# Substitutions in a nanobody against a PORR domain-containing protein

The target is a PORR domain-containing protein from Glycine subgen. Soja.

Target sequence: MLNTRVDKLHTKVLFMQELGFLYEKALRACARLPAIFGYDVENNLWPKFVYLVKEMERDLEELNRFPQYFGFSLKERIVPRHLHLKERGVRIPLNRMLMWGNEKFYAKWK

Starting nanobody, numbered sequentially along the chain: QVQLQESGGGLVQAGGSLRLSCAASGIIFANAILAWYRQTPGKQRERIAIIGIKGRTLYVDSVKGRFTISRDDAKNTMYLQMNSLIPEDTAVYYCNLFQIVNGKTIDFWGRGTQVTVSS

Computed backbone of the complex, before any changes:
Amino acid sequence: MLNTRVDKLHTKVLFMQELGFLYEKALRACARLPAIFGYDVENNLWPKFVYLVKEMERDLEELNRFPQYFGFSLKERIVPRHLHLKERGVRIPLNRMLMWGNEKFYAKWK
Amino acid sequence: QVQLQESGGGLVQAGGSLRLSCAASGIIFANAILAWYRQTPGKQRERIAIIGIKGRTLYVDSVKGRFTISRDDAKNTMYLQMNSLIPEDTAVYYCNLFQIVNGKTIDFWGRGTQVTVSS
């Protein structure tokens, strides 16, 4: 019981290192998104990482600057907004893409 | 110079199997994320399978349960086992190697191998 939270932290830090984060950056990313301990690696974090680097073609450094990326829904926010911006030839930082609610985001990027 | 070479494509009857291979030279496989893509004429290239540095996989629904991606880092080779093939699997299949170096992403692509599934 006492080691369960440490095991979850270790698991998520190892996952971040698998993605190419240095240990210190992996720790900081997990600290900035504590909810990450509740996210499944196989069915949540991994698909989000793959979408970021392979579909959105973003560098790992963008994820380092905004680890909260993992906290957003792939289906309901990340994918629809990426496609919306892509249709308009627009590329913005992840925080500007994801932090706003739908009404404000779609009003800005008509 | 990095080179990726696909092999194992060809003509196969529906229900059959093929095993694709991708061999790399000029690069160390062990620190790379590897993927298979396919493309039919007039459509965008589709990522169908991906395998991480530690063997973590992801598949699109249309191939899940029929295709298996694997890696042999000692041989600098990746595989795609394709079972229960259907005519819709007909495409050019591309090997993709993806590395992250100093926070920057670097992609390498093979030249592709044709897979044709006849009825």

All structures and binding effects are computed, not measured.

## Design 1

Leu58Phe + Thr105Ser replaces a CDR2 leucine lying against target Pro47 and Val50 and a CDR3 threonine hydrogen-bonded to target Asp59. Set against the starting nanobody, the variant is predicted to be a far weaker binder. It cannot be placed reliably on the target, so contacts offer no explanation. The starting sequence remains the incumbent.

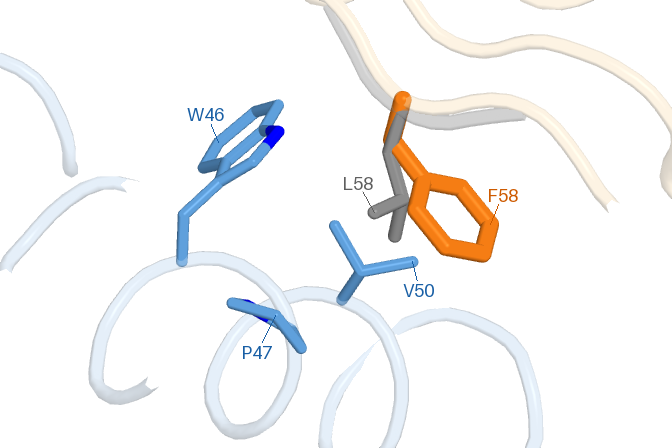
Leu58Phe overlaid on the earlier pose, with the old side chain gray, the new one orange, and target Trp46, Pro47 and Val50 blue. Throughout, dashed lines are the polar contacts of just the one model drawn; the text follows the consensus of the predictions, so the two can differ.

## Design 2

Ile33Phe + Lys54Val alters CDR1 where it meets target Phe49 and CDR2 where it meets target Glu18. The variant is predicted to bind better and becomes the incumbent. Binder Phe33 reaches target Trp46 as well as Phe49, which binder Ile100 no longer touches, and the new valine stays against Glu18. Aromatic packing plausibly helps, although the substitutions are not separated here.

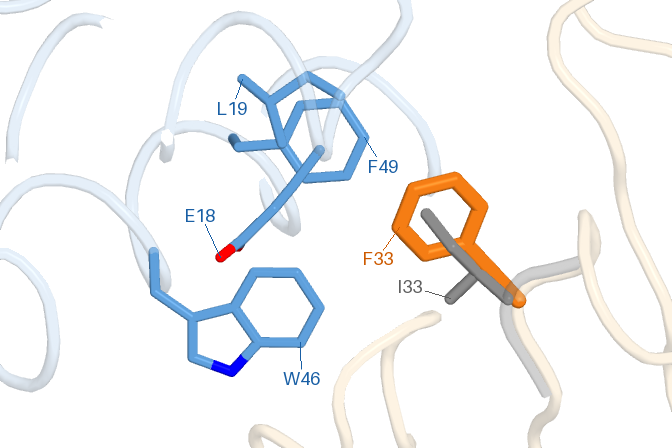
Ile33Phe with target Glu18, Leu19, Trp46 and Phe49.

## Design 3

Phe29Ile + Ile53Lys + Lys104Arg changes a CDR1 residue without lasting target contact, a CDR2 residue grazing target Glu18, and a CDR3 lysine salt-bridged to target Asp59. The computed verdict is beneficial, and all three are carried forward. Binder Arg104 touches Asp59 without the salt bridge, and binder Arg56 gains packing against Glu18. These small shifts do not clearly explain the gain.

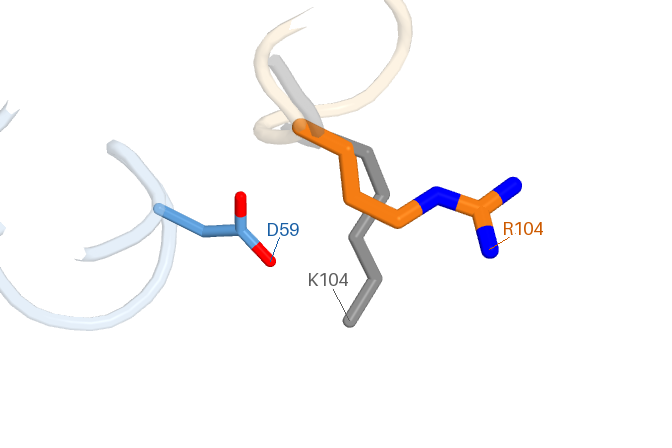
Lys104Arg with target Asp59.

## Design 4

Phe33Ile + Lys53Arg + Ile100Phe changes the ring against target Trp46 and Phe49, the lysine near target Glu18, and a CDR3 contact with target Leu60. Relative to the incumbent, the variant is a far weaker predicted binder. Binder Phe100 spans target Phe49, Val53 and Leu60, but binder Ile33 loses Trp46 and binder Arg56 loses target Phe15. A ring at position 100 apparently cannot offset the other changes.

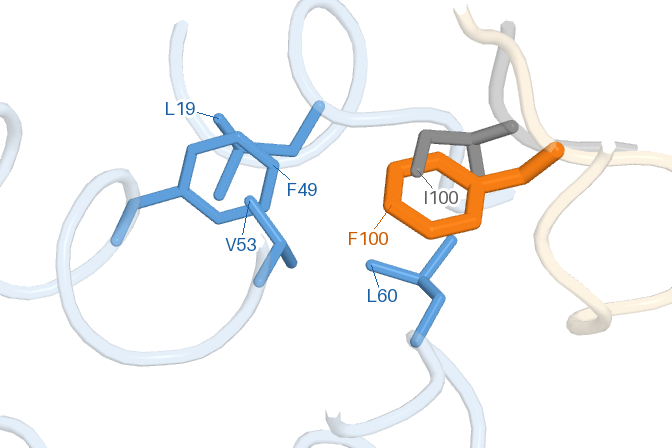
Ile100Phe with target Leu19, Phe49, Val53 and Leu60.

## Design 5

Phe33Leu + Phe98Tyr + Arg104Tyr replaces the same CDR1 ring, a CDR3 ring against target Val53 and Lys54, and the arginine beside target Asp59. The variant is predicted to bind far worse. Binder Leu33 and Tyr98 keep their partners, but Tyr104 disengages, and CDR3 loses its backbone hydrogen bonds to target Asp59, Leu60 and Glu61. Loosening of this loop is a likely cause.

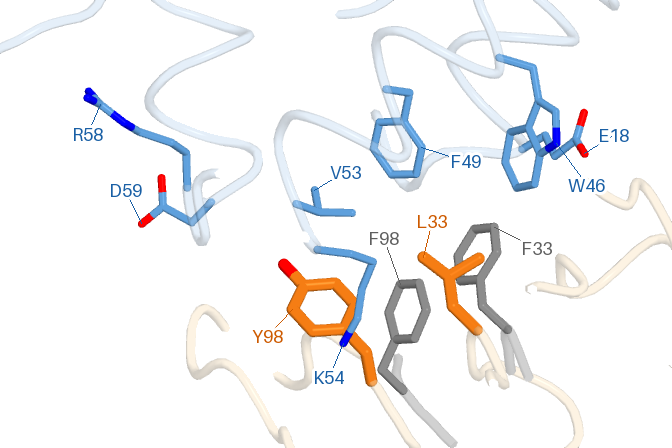
Phe33Leu + Phe98Tyr with target Trp46, Phe49, Val53 and Lys54.

## Design 6

Arg56Leu + Leu58Ile alters CDR2. The arginine lies against target Phe15, Val41 and Trp46 and forms salt bridges with Glu18 and Glu42, while the leucine covers target Pro47 and Val50. The computed verdict is strongly detrimental. Binder Ile58 keeps its partners and adds Trp46, but Leu56 touches only Glu42 and Trp46. Losing a positive charge between the target's glutamates probably contributes.

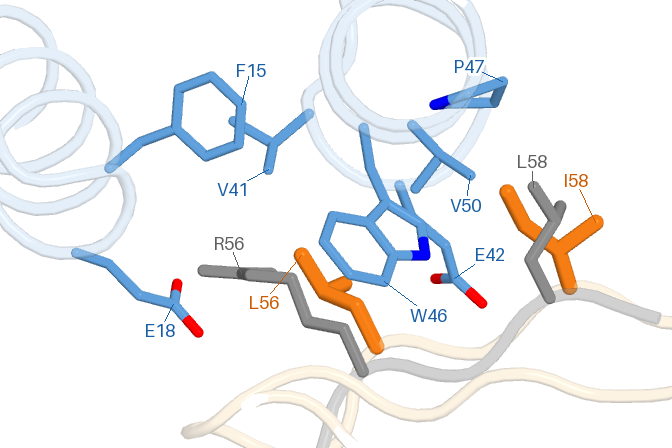
Arg56Leu + Leu58Ile with target Glu18, Glu42, Trp46, Pro47 and Val50.

## Design 7

Phe33Ile + Lys53Arg + Val54Tyr changes the ring on target Trp46 and Phe49 and two CDR2 residues that skim target Glu18. Modelled binding is far worse. Binder Arg53 hydrogen-bonds to the backbone of target Gln17, and binder Tyr54 rests on Glu18. These gains may be outweighed as binder Ile33 loses target Trp46 and binder Arg56 loses target Phe15.

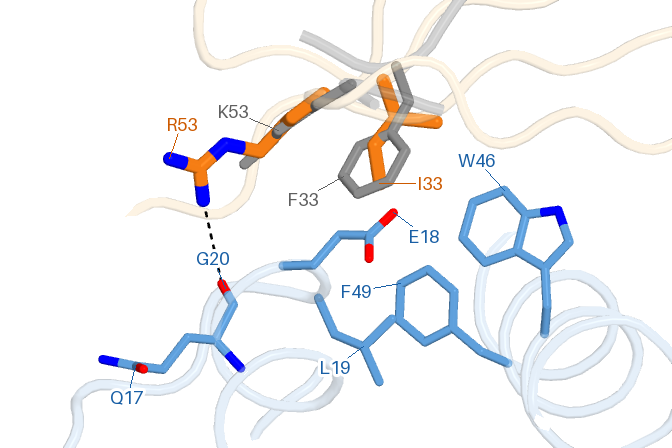
Phe33Ile + Lys53Arg with target Gln17, Glu18, Trp46 and Phe49.

## Design 8

Phe33Ile alone restores the starting residue at the contact with target Trp46 and Phe49. Set against the incumbent, the variant is predicted to be a weaker binder. The isoleucine keeps Phe49 but misses Trp46, while binder Ile100 returns to Phe49. This isolates a benefit of Phe33, probably because its broad ring fits the aromatic patch better than a branched chain does.

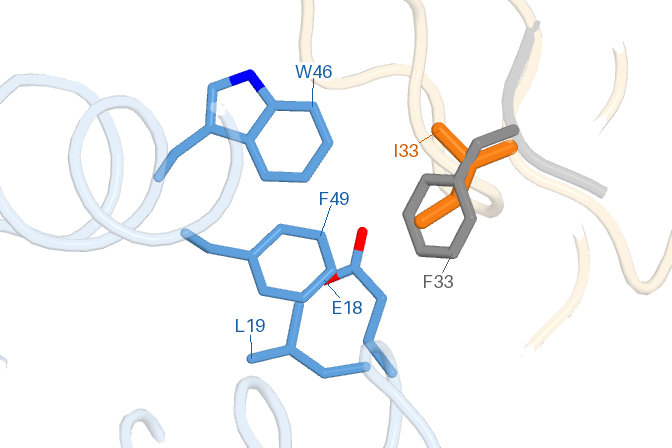
Phe33Ile with target Glu18, Leu19, Trp46 and Phe49.

## Design 9

Phe33Ile + Thr105Pro combines that reversion with a change where the CDR3 backbone hydrogen-bonds to target Asp59. The predicted effect is strongly detrimental. Binder Ile33 touches both target Trp46 and Phe49 this time, but binder Pro105 meets Asp59 without the bond, and framework contacts with target Val50 and Lys54 disappear. Proline lacks an amide hydrogen and constrains the backbone, which may explain a larger loss than with the reversion alone.

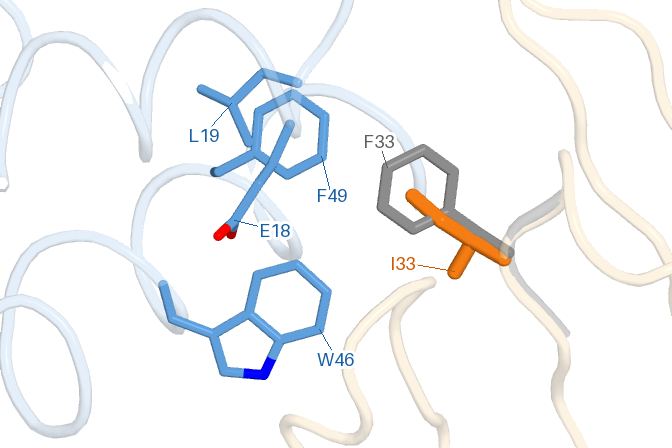
Phe33Ile beside target Glu18, Leu19, Trp46 and Phe49.

## Design 10

Phe98Gln replaces the CDR3 ring lying against target Val53 and Lys54. The variant is expected to bind about as well, and the incumbent stays. The glutamine retains both partners and hydrogen-bonds to the Val53 backbone. An aromatic ring seems dispensable here, perhaps because the new bond compensates for a smaller nonpolar surface.

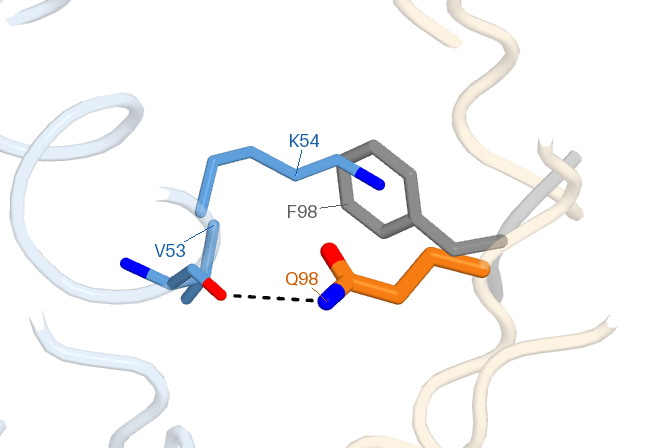
Phe98Gln with target Val53 and Lys54.

## Design 11

Arg56Lys keeps the charge of the residue that bridges target Glu18 and Glu42 and touches target Phe15, Val41 and Trp46. The variant is predicted to bind worse. The lysine retains the Glu18 salt bridge, Val41 and Trp46, but loses Glu42 and Phe15. Charge alone appears insufficient: arginine's longer reach and flat guanidinium group probably let it engage both glutamates.

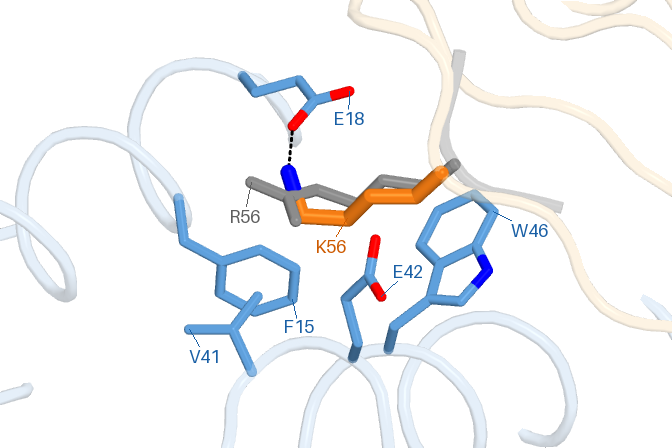
Arg56Lys with target Phe15, Glu18, Val41, Glu42 and Trp46.

## Design 12

Gly52Tyr adds a large side chain where CDR2 only brushes target Trp46. The computed verdict is strongly detrimental. The tyrosine contacts target Trp46 and Glu18 and hydrogen-bonds to the latter's backbone, but binder Arg56 loses its packing against target Phe15, Glu18 and Val41. The added bulk seems to displace a more valuable neighbour.

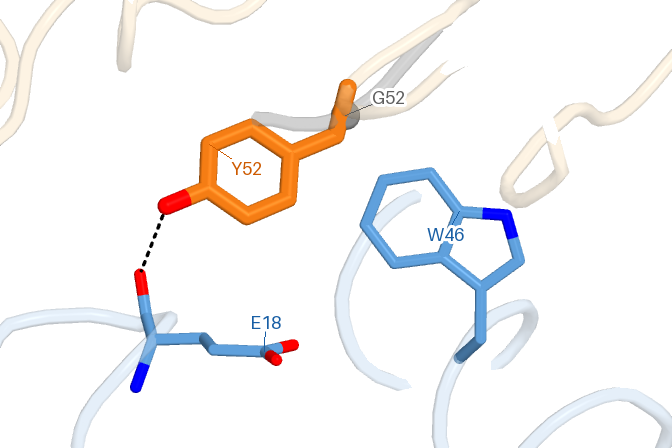
Gly52Tyr with target Glu18 and Trp46.

## Design 13

Gly52Ala + Ile100Leu changes the glycine near target Trp46 and the isoleucine against target Leu60. Compared with the incumbent, this is a far weaker predicted binder. The alanine meets Trp46, the leucine trades Leu60 for target Phe49, and binder Arg56 again loses packing against target Phe15 and Glu18. Even a methyl group at position 52 may crowd CDR2, though Ile100Leu could share responsibility.

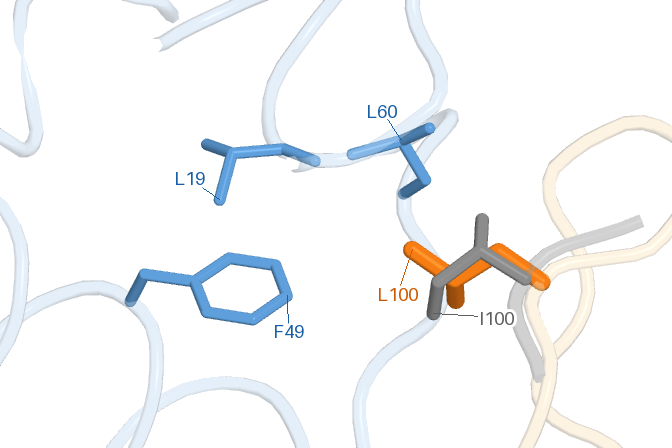
Ile100Leu with target Leu19, Phe49 and Leu60.

## Design 14

Leu58Phe + Ile100Arg replaces aliphatic residues that touch target Pro47 and Val50, and target Leu60, respectively. The variant is predicted to bind far worse. No dependable binding geometry emerges, so contacts cannot be assigned. Extra bulk or charge may be poorly suited to these nonpolar surfaces.

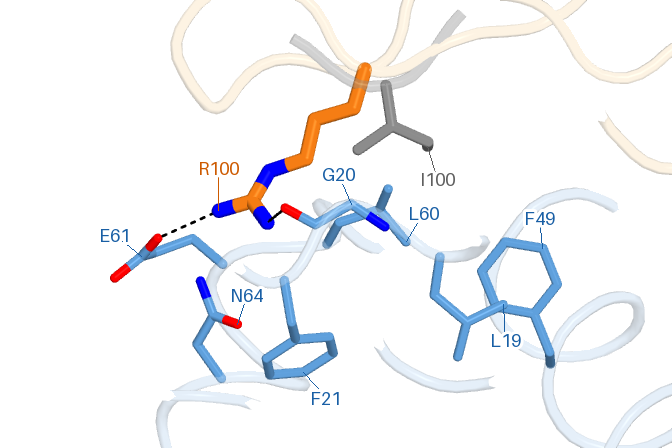
Ile100Arg with target Leu19, Phe21, Phe49 and Leu60.

## Design 15

Leu58Arg + Gly103Ala changes the leucine on target Pro47 and Val50 and a CDR3 glycine whose backbone pairs with that of target Leu60 and Glu61. The modelled effect is strongly detrimental. The alanine preserves those hydrogen bonds and adds packing, whereas binder Arg58 and framework Arg47 both lose target Val50. A charge on that nonpolar patch is the likelier cause.

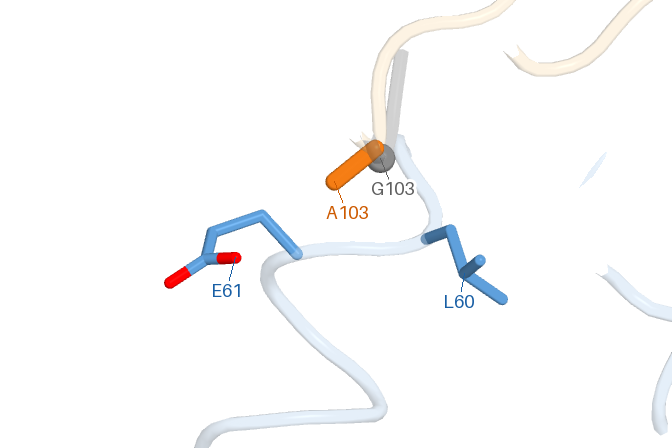
Gly103Ala with target Leu60 and Glu61.

## Design 16

Phe33Thr + Asp107Thr removes the ring on target Trp46 and Phe49 and a CDR3 carboxylate salt-bridged to target Lys54. Set against the incumbent, the variant is predicted to be a far weaker binder. Its position on the target is uncertain. Threonine can supply neither aromatic packing nor a negative charge, so either substitution could contribute.

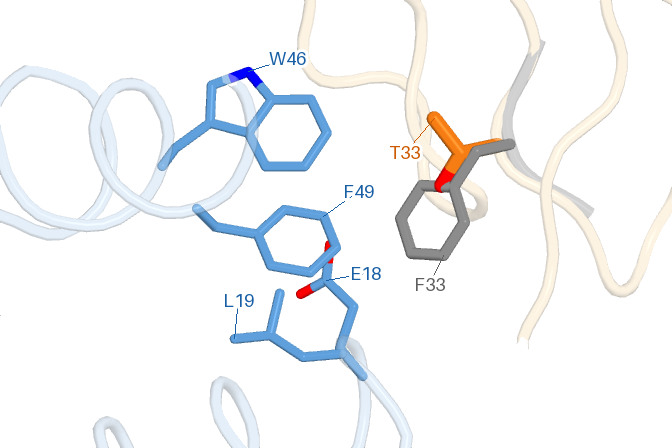
Phe33Thr overlaid on the earlier pose, with target Glu18, Leu19, Trp46 and Phe49.

## Design 17

Phe33Leu + Ile50Trp + Leu58Ile alters the CDR1 contact with target Trp46 and Phe49 and two CDR2 residues that rest on target Val50. Predicted binding is far worse. The complex is too uncertain for contacts to be read. Tryptophan may overfill the space against the target helix, but its effect is not isolated.

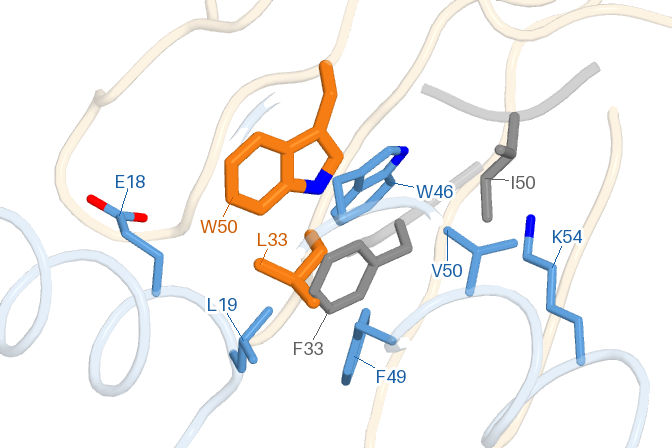
Phe33Leu + Ile50Trp with target Trp46, Phe49, Val50 and Lys54.

## Design 18

Gly103Leu adds a side chain to the CDR3 residue that forms backbone hydrogen bonds with target Leu60 and Glu61. The computed verdict is beneficial, and the variant becomes the incumbent. The leucine keeps those bonds and settles against target Phe21, Leu60, Glu61 and Asn64, probably burying more surface without disturbing the loop. This tolerance for a side chain also points toward Leu58Arg as the liability in design 15.

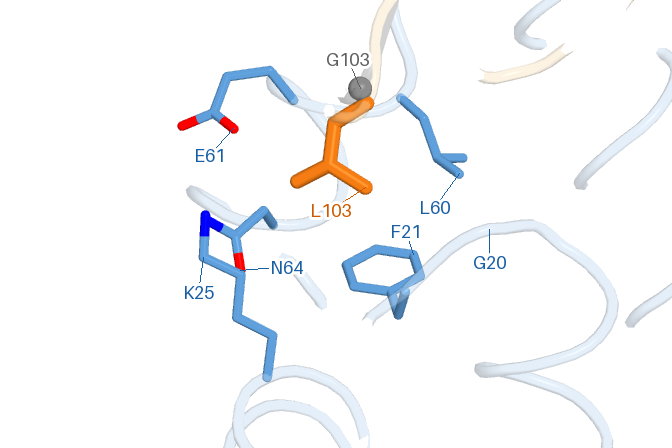
Gly103Leu with target Phe21, Leu60, Glu61 and Asn64.

## Design 19

Gly52Val + Arg56Gly + Leu58Phe changes the CDR2 glycine near target Trp46, the arginine bridging target Glu18 and Glu42, and the leucine on target Pro47 and Val50. Relative to the new incumbent, the variant is a far weaker predicted binder. The valine and phenylalanine both reach Trp46, but the arginine's salt bridges vanish and binder position 58 loses Val50. These losses probably outweigh the new packing.

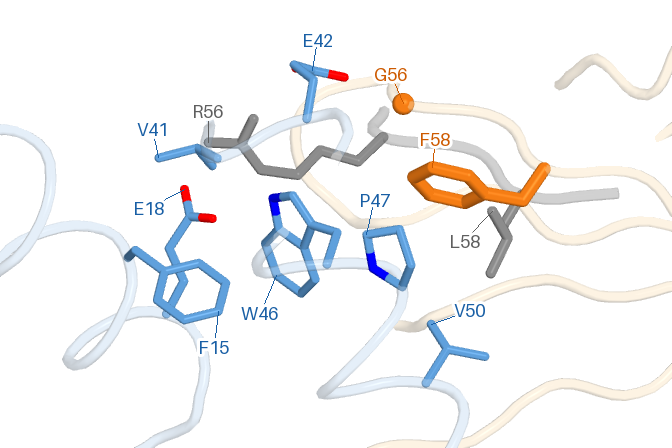
Arg56Gly + Leu58Phe with target Glu18, Glu42, Trp46, Pro47 and Val50.

## Final design and target preferences

Design 18 is the best overall and is predicted to bind far better than the starting nanobody, with a confidently modelled interface. It carries Phe29Ile + Ile33Phe + Ile53Lys + Lys54Val + Gly103Leu + Lys104Arg. Only the contributions of Phe33 and Leu103 are isolated by single substitutions.

Final sequence: QVQLQESGGGLVQAGGSLRLSCAASGIIIANAFLAWYRQTPGKQRERIAIIGKVGRTLYVDSVKGRFTISRDDAKNTMYLQMNSLIPEDTAVYYCNLFQIVNLRTIDFWGRGTQVTVSS

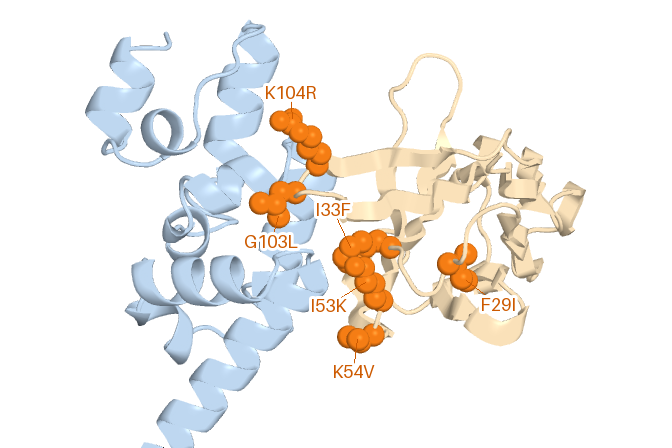
The final complex, with the target pale blue, the binder pale orange, and side chains that differ from the start as orange spheres.

In CDR1 and CDR2, the predictions favor phenylalanine at binder position 33, against target Leu19, Trp46 and Phe49, and arginine at 56, between target Glu18 and Glu42. Glycine at 52 appears to leave that arginine room. They also favor keeping binder Ile50 and Leu58 against target Val50, although these positions are only ever changed alongside others.

In CDR3, the predictions favor intact backbone hydrogen bonds to target Asp59, Leu60 and Glu61, with leucine at binder position 103 extending toward target Phe21 and isoleucine retained at 100. Binder Asn96 and Asp107, with framework Tyr37 and Arg47, surround target Lys54, while nearby position 98 accepts either phenylalanine or glutamine.

The predictions disfavor bulk at binder position 52, smaller nonaromatic residues at 33, and even lysine in place of Arg56. Combined substitutions also argue, less directly, against proline at 105 and against replacing Leu58, Ile100 or Asp107. New contacts appear most useful when they leave the Arg56 interactions and the CDR3 backbone pairing in place.